The target is a DUF4367 domain-containing protein from Burkholderia. Its binding site is a set of β-strands with exposed aromatic and acidic side chains, bordered by loops and the N-terminal tail.

Target sequence: MSDFEFDISVDHAFDRSGGKAVLIKFSAPVVELNVYVSIVDVGKIIHFGRRGSDYALVGESANSSVHWKREDGDVYVLVGEDQEVWDFSIVINDDLLDQVISEIENLP

The starting binder is a nanobody: QVQLQESGGGLVQAGGSLRLSCAASGRTDSIFVVGWFRQAPGKEREFVATVIFSNDKTVYADFVKGRFTLSRDNAKNMVYLQMNSLKPEDTAVYYCGAITGNYIARRAEFWQYWGQGTQVTVSS

This is the structural model for those sequences.
Amino acid sequence: MSDFEFDISVDHAFDRSGGKAVLIKFSAPVVELNVYVSIVDVGKIIHFGRRGSDYALVGESANSSVHWKREDGDVYVLVGEDQEVWDFSIVINDDLLDQVISEIENLP
Amino acid sequence: QVQLQESGGGLVQAGGSLRLSCAASGRTDSIFVVGWFRQAPGKEREFVATVIFSNDKTVYADFVKGRFTLSRDNAKNMVYLQMNSLKPEDTAVYYCGAITGNYIARRAEFWQYWGQGTQVTVSS
């Protein structure tokens, strides 16, 4: 359907307060989304990824909150004030999200 | 690699209706979303509505308040904006836009392809 799929990477990082975090990066030719997740919150994104919920408020991108929403087989990674008031979202599927979760779990 | 052409603009009395059309050509199989923005004189290009091609879901700006409806004819690569209950403040150039990556945005700077625009003028 679209021109491209997102490449993903997960790396060790530090959040804005200097605390330990992971950086989840979604990359495509015309767009890059960088999501910093504090290490204490990693369990929340894993829980969402394992379909424990259809919504999670986890992480930050460019000083904005990141909302994860599953709807009708799609996963929306929304950047903005809330899941109804947002400026930007990528749309991925659960297969790509599973890769993200696997990379988090396999981080050395 | 995507071309867009708007049509259907014109002059209409307040309370009236118009239907705008957006014809897509080129690599139309790569389109993820098509949407409409508008630009009044002296203002920035403002989000109106978008449709996601994979599931036909629509997102509307708050000012629409049910007055505008987006639809598409997949066989003809056409997207329509039905505008009802038009007000003078709806006067603007309306632009059709497209995104070919798996993302959606309400800000014009994230959109990849644009038509040339069609003028809508609503008289009081």

Every complex here is a model, and every binding outcome is predicted from it rather than measured. Numbering runs sequentially along each chain, not by an antibody scheme.

At the start, CDR3 runs alongside a target strand, with binder N102, I104 and R106 pairing backbone to backbone with target V91, S89 and D87. CDR2 sits by target E71, D74 and Y76, and CDR1 reaches the tail. All mutations are in the binder, and each variant is compared with the parent, the best design so far.

S30L/N102Y seems not to matter for predicted binding. In CDR3, Y102 keeps the backbone bond to target V91 and trades a hydrogen bond with target S2 for broader contact along the tail. Binder R27 and T100 lose their polar bonds to target D3, which may cancel that gain. The parent stays.

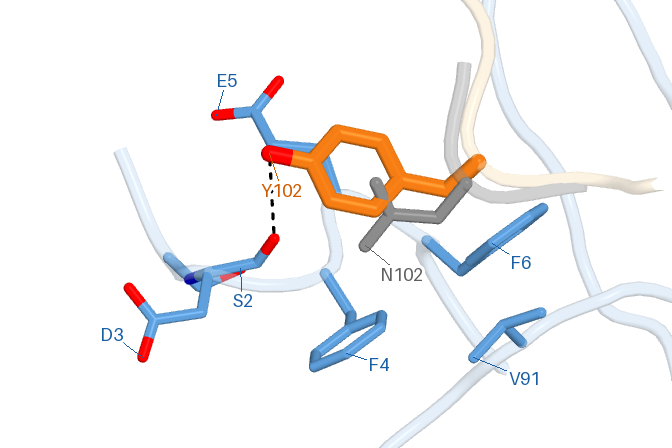
N102Y beside target S2, D3, F4, F6 and V91, with the old side chain gray, the new one orange and target residues blue. Throughout, dashed lines are the polar contacts of just the one model drawn; the description keeps to bonds found in a majority of the models.

Y103N/R107I brings a steep decline in predicted affinity, and the binder cannot be placed reliably. In the parent's CDR3, Y103 lies against target V31, F88 and I90, and R107 against target D87. A small polar asparagine probably covers that hydrophobic patch poorly, while isoleucine removes a positive charge beside an acid.

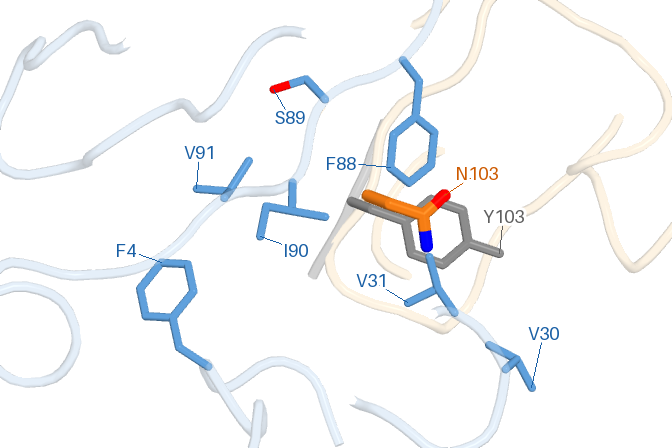
Y103N with target V30, V31, F88 and I90.

S30G/F53I is predicted to preserve affinity and is not adopted. S30 in CDR1 only grazes the target's tail, and position 53 in CDR2 has no lasting contact before or after. Binder N102 gains packing on target F4, while the bonds from R27 and T100 to target D3 again disappear, suggesting they are replaceable.

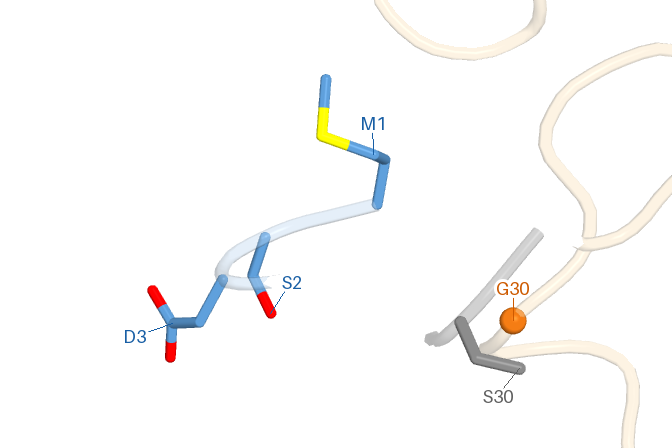
S30G near target M1, S2 and D3.

In the modelled complex, S54R/Y103W is an affinity-enhancing change, and it becomes the parent. In CDR2, R54 forms a salt bridge with target D74, which serine hardly reaches. The larger ring of W103 keeps the tyrosine's hydrophobic partners and adds target V30. Either gain could outweigh the bonds that binder R27, N55 and T100 lose.

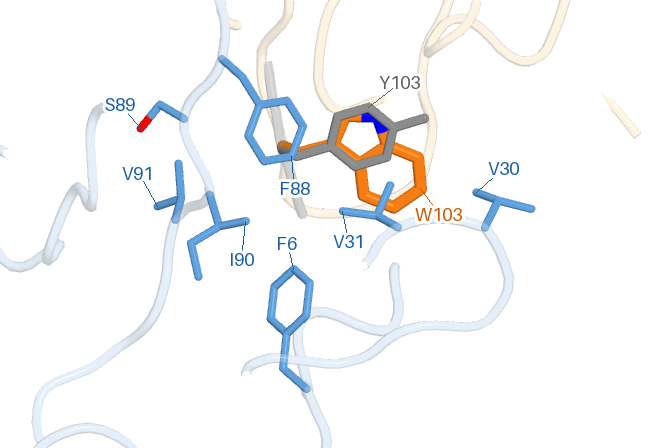
Y103W against target V30, V31, F88 and I90.

With R54K/W103Y applied, binding is expected to be reduced. K54 still pairs with target D74, and Y103 touches the same residues as tryptophan, so the contacts do not explain the drop. Tryptophan may bury more surface, or arginine may hold the carboxylate better.

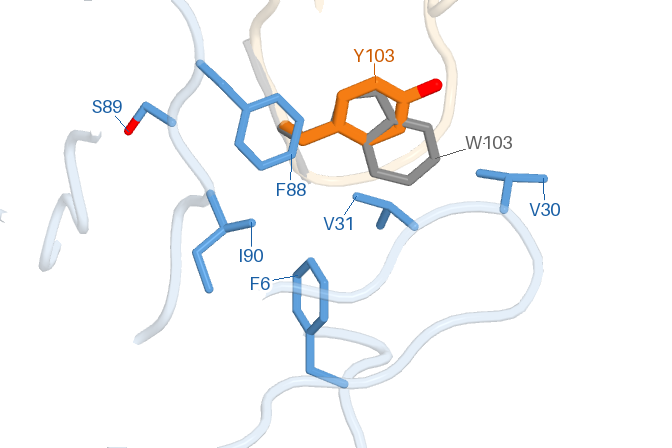
W103Y against target V30, V31, F88 and I90.

S30D/T100I/R106Q is predicted to be a weaker binder than the parent. Q106 retains the backbone pairing with target D87 and the packing on target W86, but lacks arginine's hydrogen bonds to the backbone of target E84 and W86. That loss is a plausible cause, though not isolated: I100 also brushes target F4, and D30 adds negative charge without making a contact.

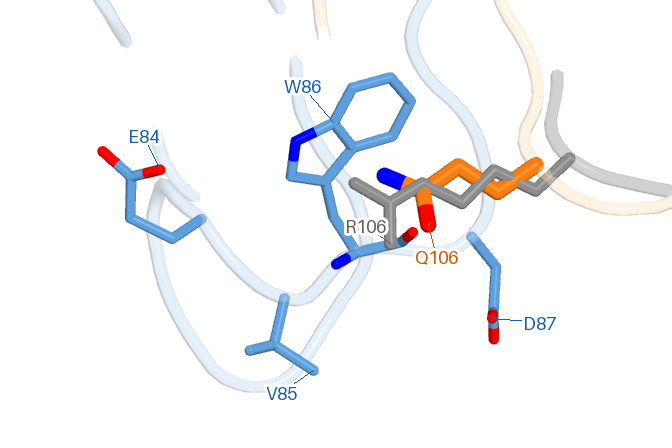
R106Q beside target E84, V85, W86 and D87.

S30D/R106E seems to hurt predicted binding badly, leaving no trustworthy model of the complex. Glutamate reverses the charge at a position close to target E84 and D87, so repulsion is likely. The previous variant also carries S30D and suffers less, which points toward E106 without proving it.

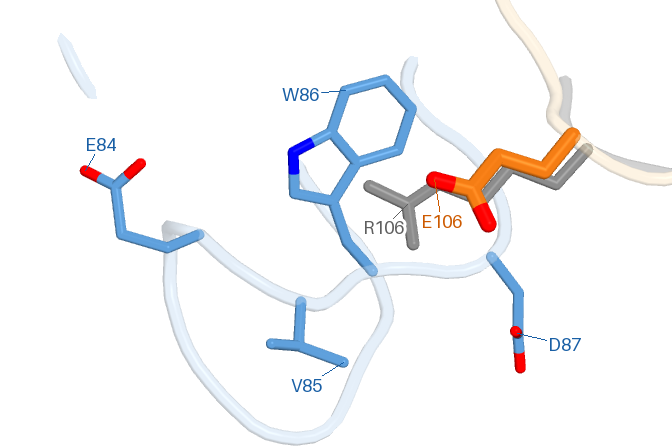
R106E beside target E84, V85, W86 and D87.

For I52F/I104L, computed affinity falls far below the parent's. In CDR2, F52 skims target Y76 just as isoleucine does. L104 keeps its contacts with target S89 and W86 but leaves target Y76, which gains a hydrogen bond from binder K57. These shifts seem small for such a loss. Leucine lacks the β-branching that favors an extended strand, and phenylalanine may crowd its own loop.

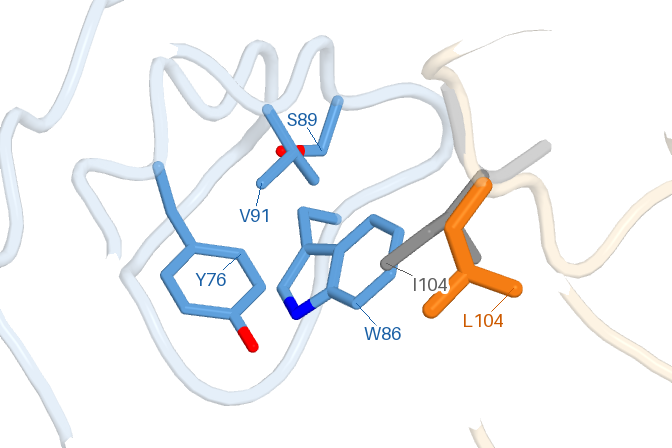
I104L among target Y76, W86, S89 and V91.

V59W/R107K is predicted to enhance affinity and is carried forward as the parent. At the end of CDR2, W59 offers target W86 a much broader surface than valine does, and binder I52 and N55 gain contacts with target Y76. K107 has less contact with target D87 than arginine does. Aromatic packing is thus the likelier source of the gain, although the mutations are not tested apart.

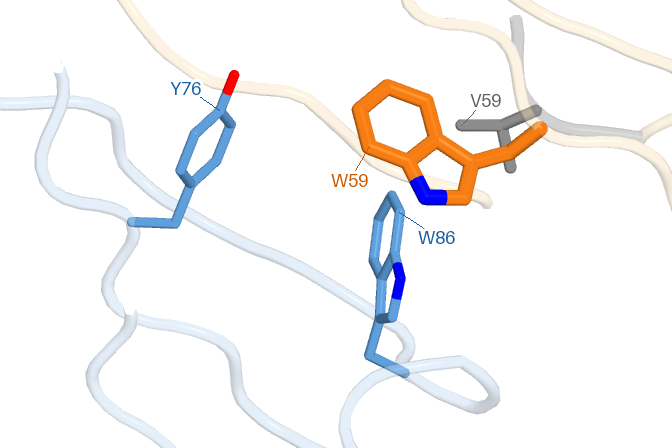
V59W beside target Y76 and W86.

T100Y/A105Y/R106P is modelled as a strongly affinity-reducing change, with no dependable placement on the target. Proline has no amide hydrogen for strand pairing at target D87, and it removes the arginine that reaches target E84 and W86. The tyrosines add bulk to CDR3 where the parent makes little or no contact, and Y105 may not fit so close to the strand.

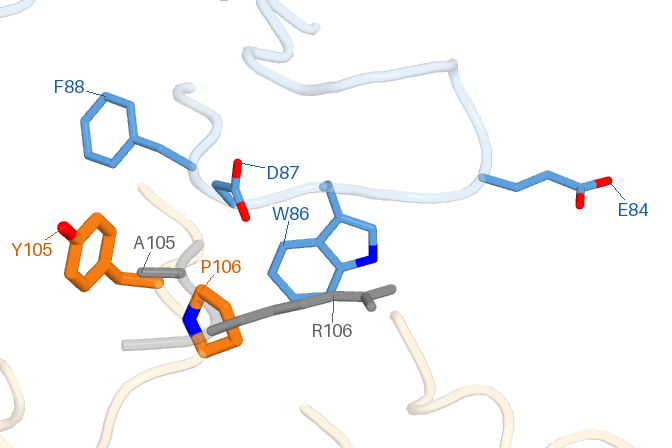
R106P and A105Y with target E84, W86, D87 and F88.

With I31A/K57S/N102G, expected binding is greatly reduced and the complex is too uncertain to read. Serine cannot make the salt bridge from K57 in CDR2 to target E71, and glycine may loosen the CDR3 backbone where it pairs with target V91. I31 has no stable target contact but could help shape CDR1.

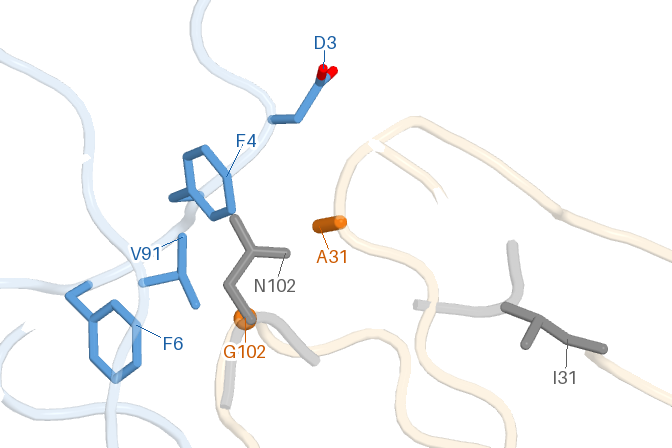
N102G and I31A with target D3, F4, F6 and V91.

K57R/I104Y is a far weaker binder in prediction, again without a reliable pose. The parent's I104 nestles against target W86 and S89 in the middle of the paired strand, where a tyrosine ring may be too large. R57 keeps the positive charge, but its effect cannot be separated out.

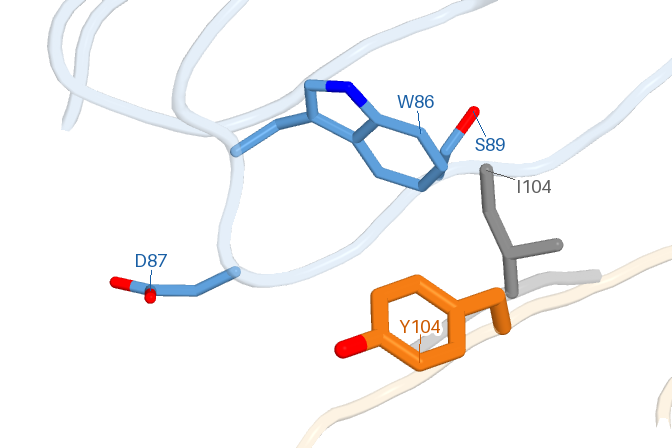
I104Y with target W86, D87 and S89.

S30I/F32S/F110L appears to hurt modelled binding severely. In CDR1, S32 gives up the phenylalanine's packing on target V91, and I30 finds no partner. In CDR3, L110 still meets target F88, though without an aromatic ring, while I104 shifts its packing from target S89 to V91. Losing either phenylalanine may weaken the hydrophobic cover over the strand.

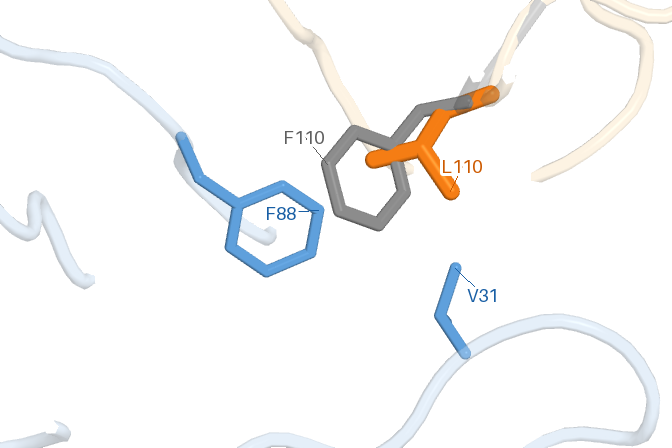
F110L beside target V31 and F88.

K57N/W103L shows a large decline in predicted affinity. L103 reaches only target F88, abandoning target V30, V31 and I90. N57 exchanges the salt bridge to target E71 for a hydrogen bond to target Y76. Both the uncovered patch and the missing charge pair could contribute.

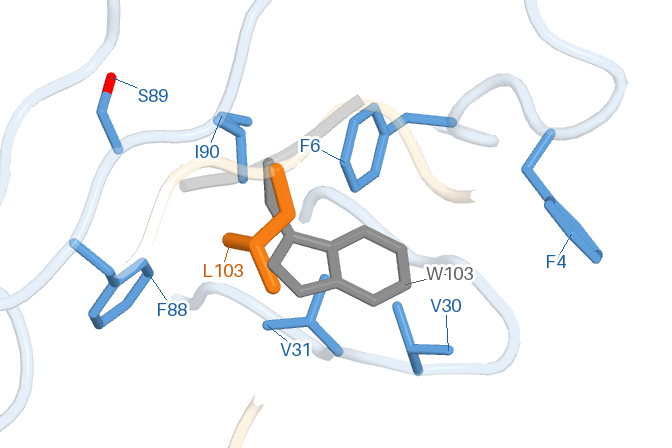
W103L with target V30, V31, F88 and I90.

K57R/N102I is computed to lower affinity sharply. R57 adds a salt bridge to target E84 while remaining near the like-charged target K69. I102 keeps the backbone bond to target V91 and gains packing on target D3, F4 and F6. These added contacts do not account for the result, a reminder that touching more of the target need not help.

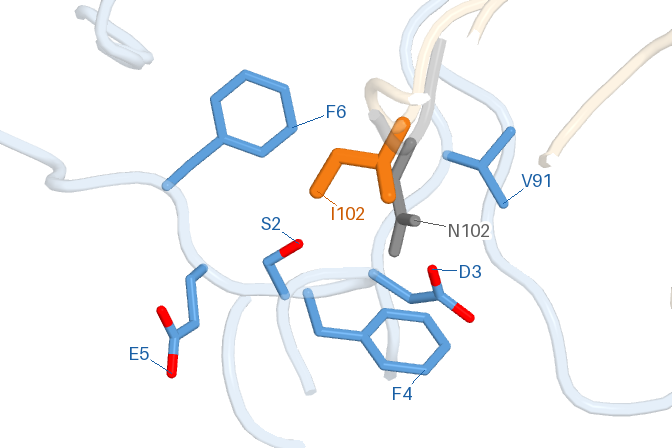
N102I beside target D3, F4, F6 and V91.

In the model, R27L/S30A/F32I is a heavily affinity-reducing change. All of these mutations lie in CDR1, where positions 27 and 30 have no persistent contact in parent or variant. The visible loss is the packing of F32 on target V91, which isoleucine does not reproduce. Hydrophobicity alone seems insufficient without the ring's reach.

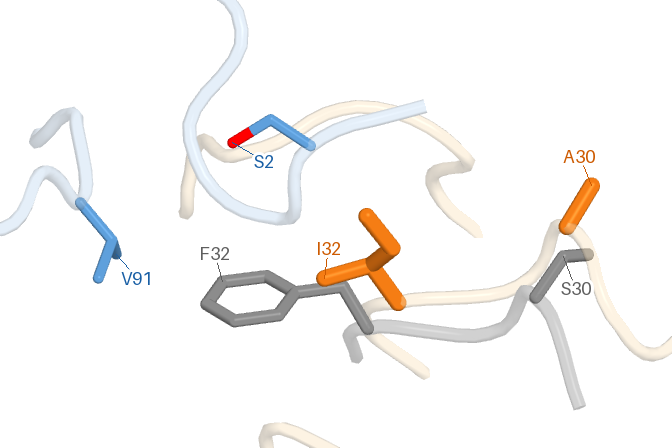
F32I and S30A with target S2 and V91.

With F32W/R54Y in place, predicted binding is much reduced. W32 still rests on target V91, but Y54 loses the salt bridge to target D74 and touches target M1 instead. Binder I52 also leaves target Y76, and new contacts from binder N102 and K107 apparently do not compensate. The lost charge pair is a reasonable suspect, as is tryptophan's bulk.

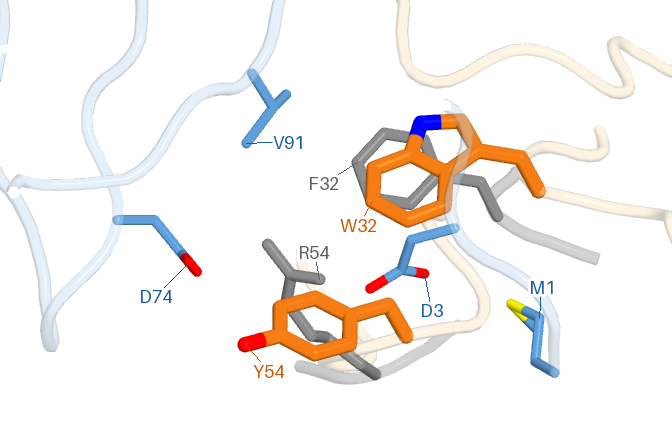
F32W and R54Y with target M1, D3, D74 and V91.

D29H/I104V/Q112L is predicted to bind more strongly than the parent and replaces it. H29 removes a CDR1 acid near the acidic tail and forms a backbone bond with target M1, while binder R27 and T100 regain their bonds to target D3. V104 remains β-branched, keeping the pairing with target S89 and the packing on target W86. L112 lightly touches target F4 and V30. A better-held tail may explain the gain, but no single mutation can be credited.

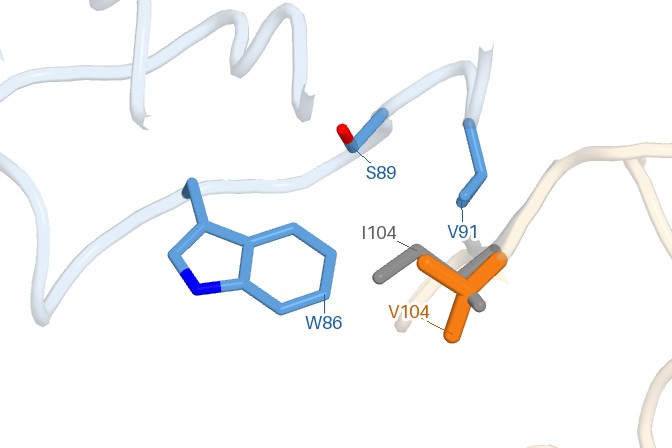
I104V with target W86, S89 and V91.

This variant is the best overall. It carries D29H/S54R/V59W/Y103W/I104V/R107K/Q112L and is predicted to bind far better than the starting nanobody, with a confidently modelled interface.

Final sequence: QVQLQESGGGLVQAGGSLRLSCAASGRTHSIFVVGWFRQAPGKEREFVATVIFRNDKTWYADFVKGRFTLSRDNAKNMVYLQMNSLKPEDTAVYYCGAITGNWVARKAEFWLYWGQGTQVTVSS

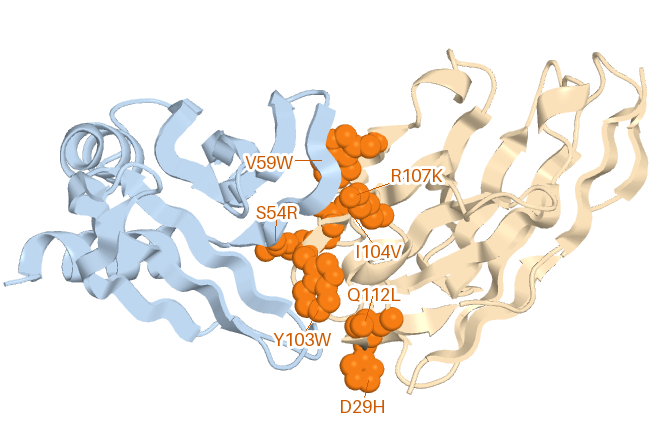
The final complex, with the target pale blue, the binder pale orange and side chains that differ from the start as orange spheres.

The predictions favor a CDR3 whose positions 102, 104 and 106 pair with the backbone of target V91, S89 and D87. The preferred side chains are asparagine or possibly tyrosine at 102, a compact β-branched residue at 104, and arginine at 106. Aromatics surround this strand: binder W103 over target V30, V31, F88 and I90, binder W59 on target W86, binder F32 on target V91, and binder F110 on target F88. At the edges, binder R54 and K57 meet target D74 and E71, while binder R27, H29 and T100 hold the tail.

Binder positions 30 and 53 appear tolerant. Since the mutations come in groups, the individual warnings are inferences, but the predictions argue against shrinking 32 or 103, putting leucine or tyrosine at 104, placing proline or glycine in the paired strand, and removing positive charge from 54, 57 or 106. Even the conservative K57R appears only in variants predicted to bind far more weakly, so lysine is the safer choice there.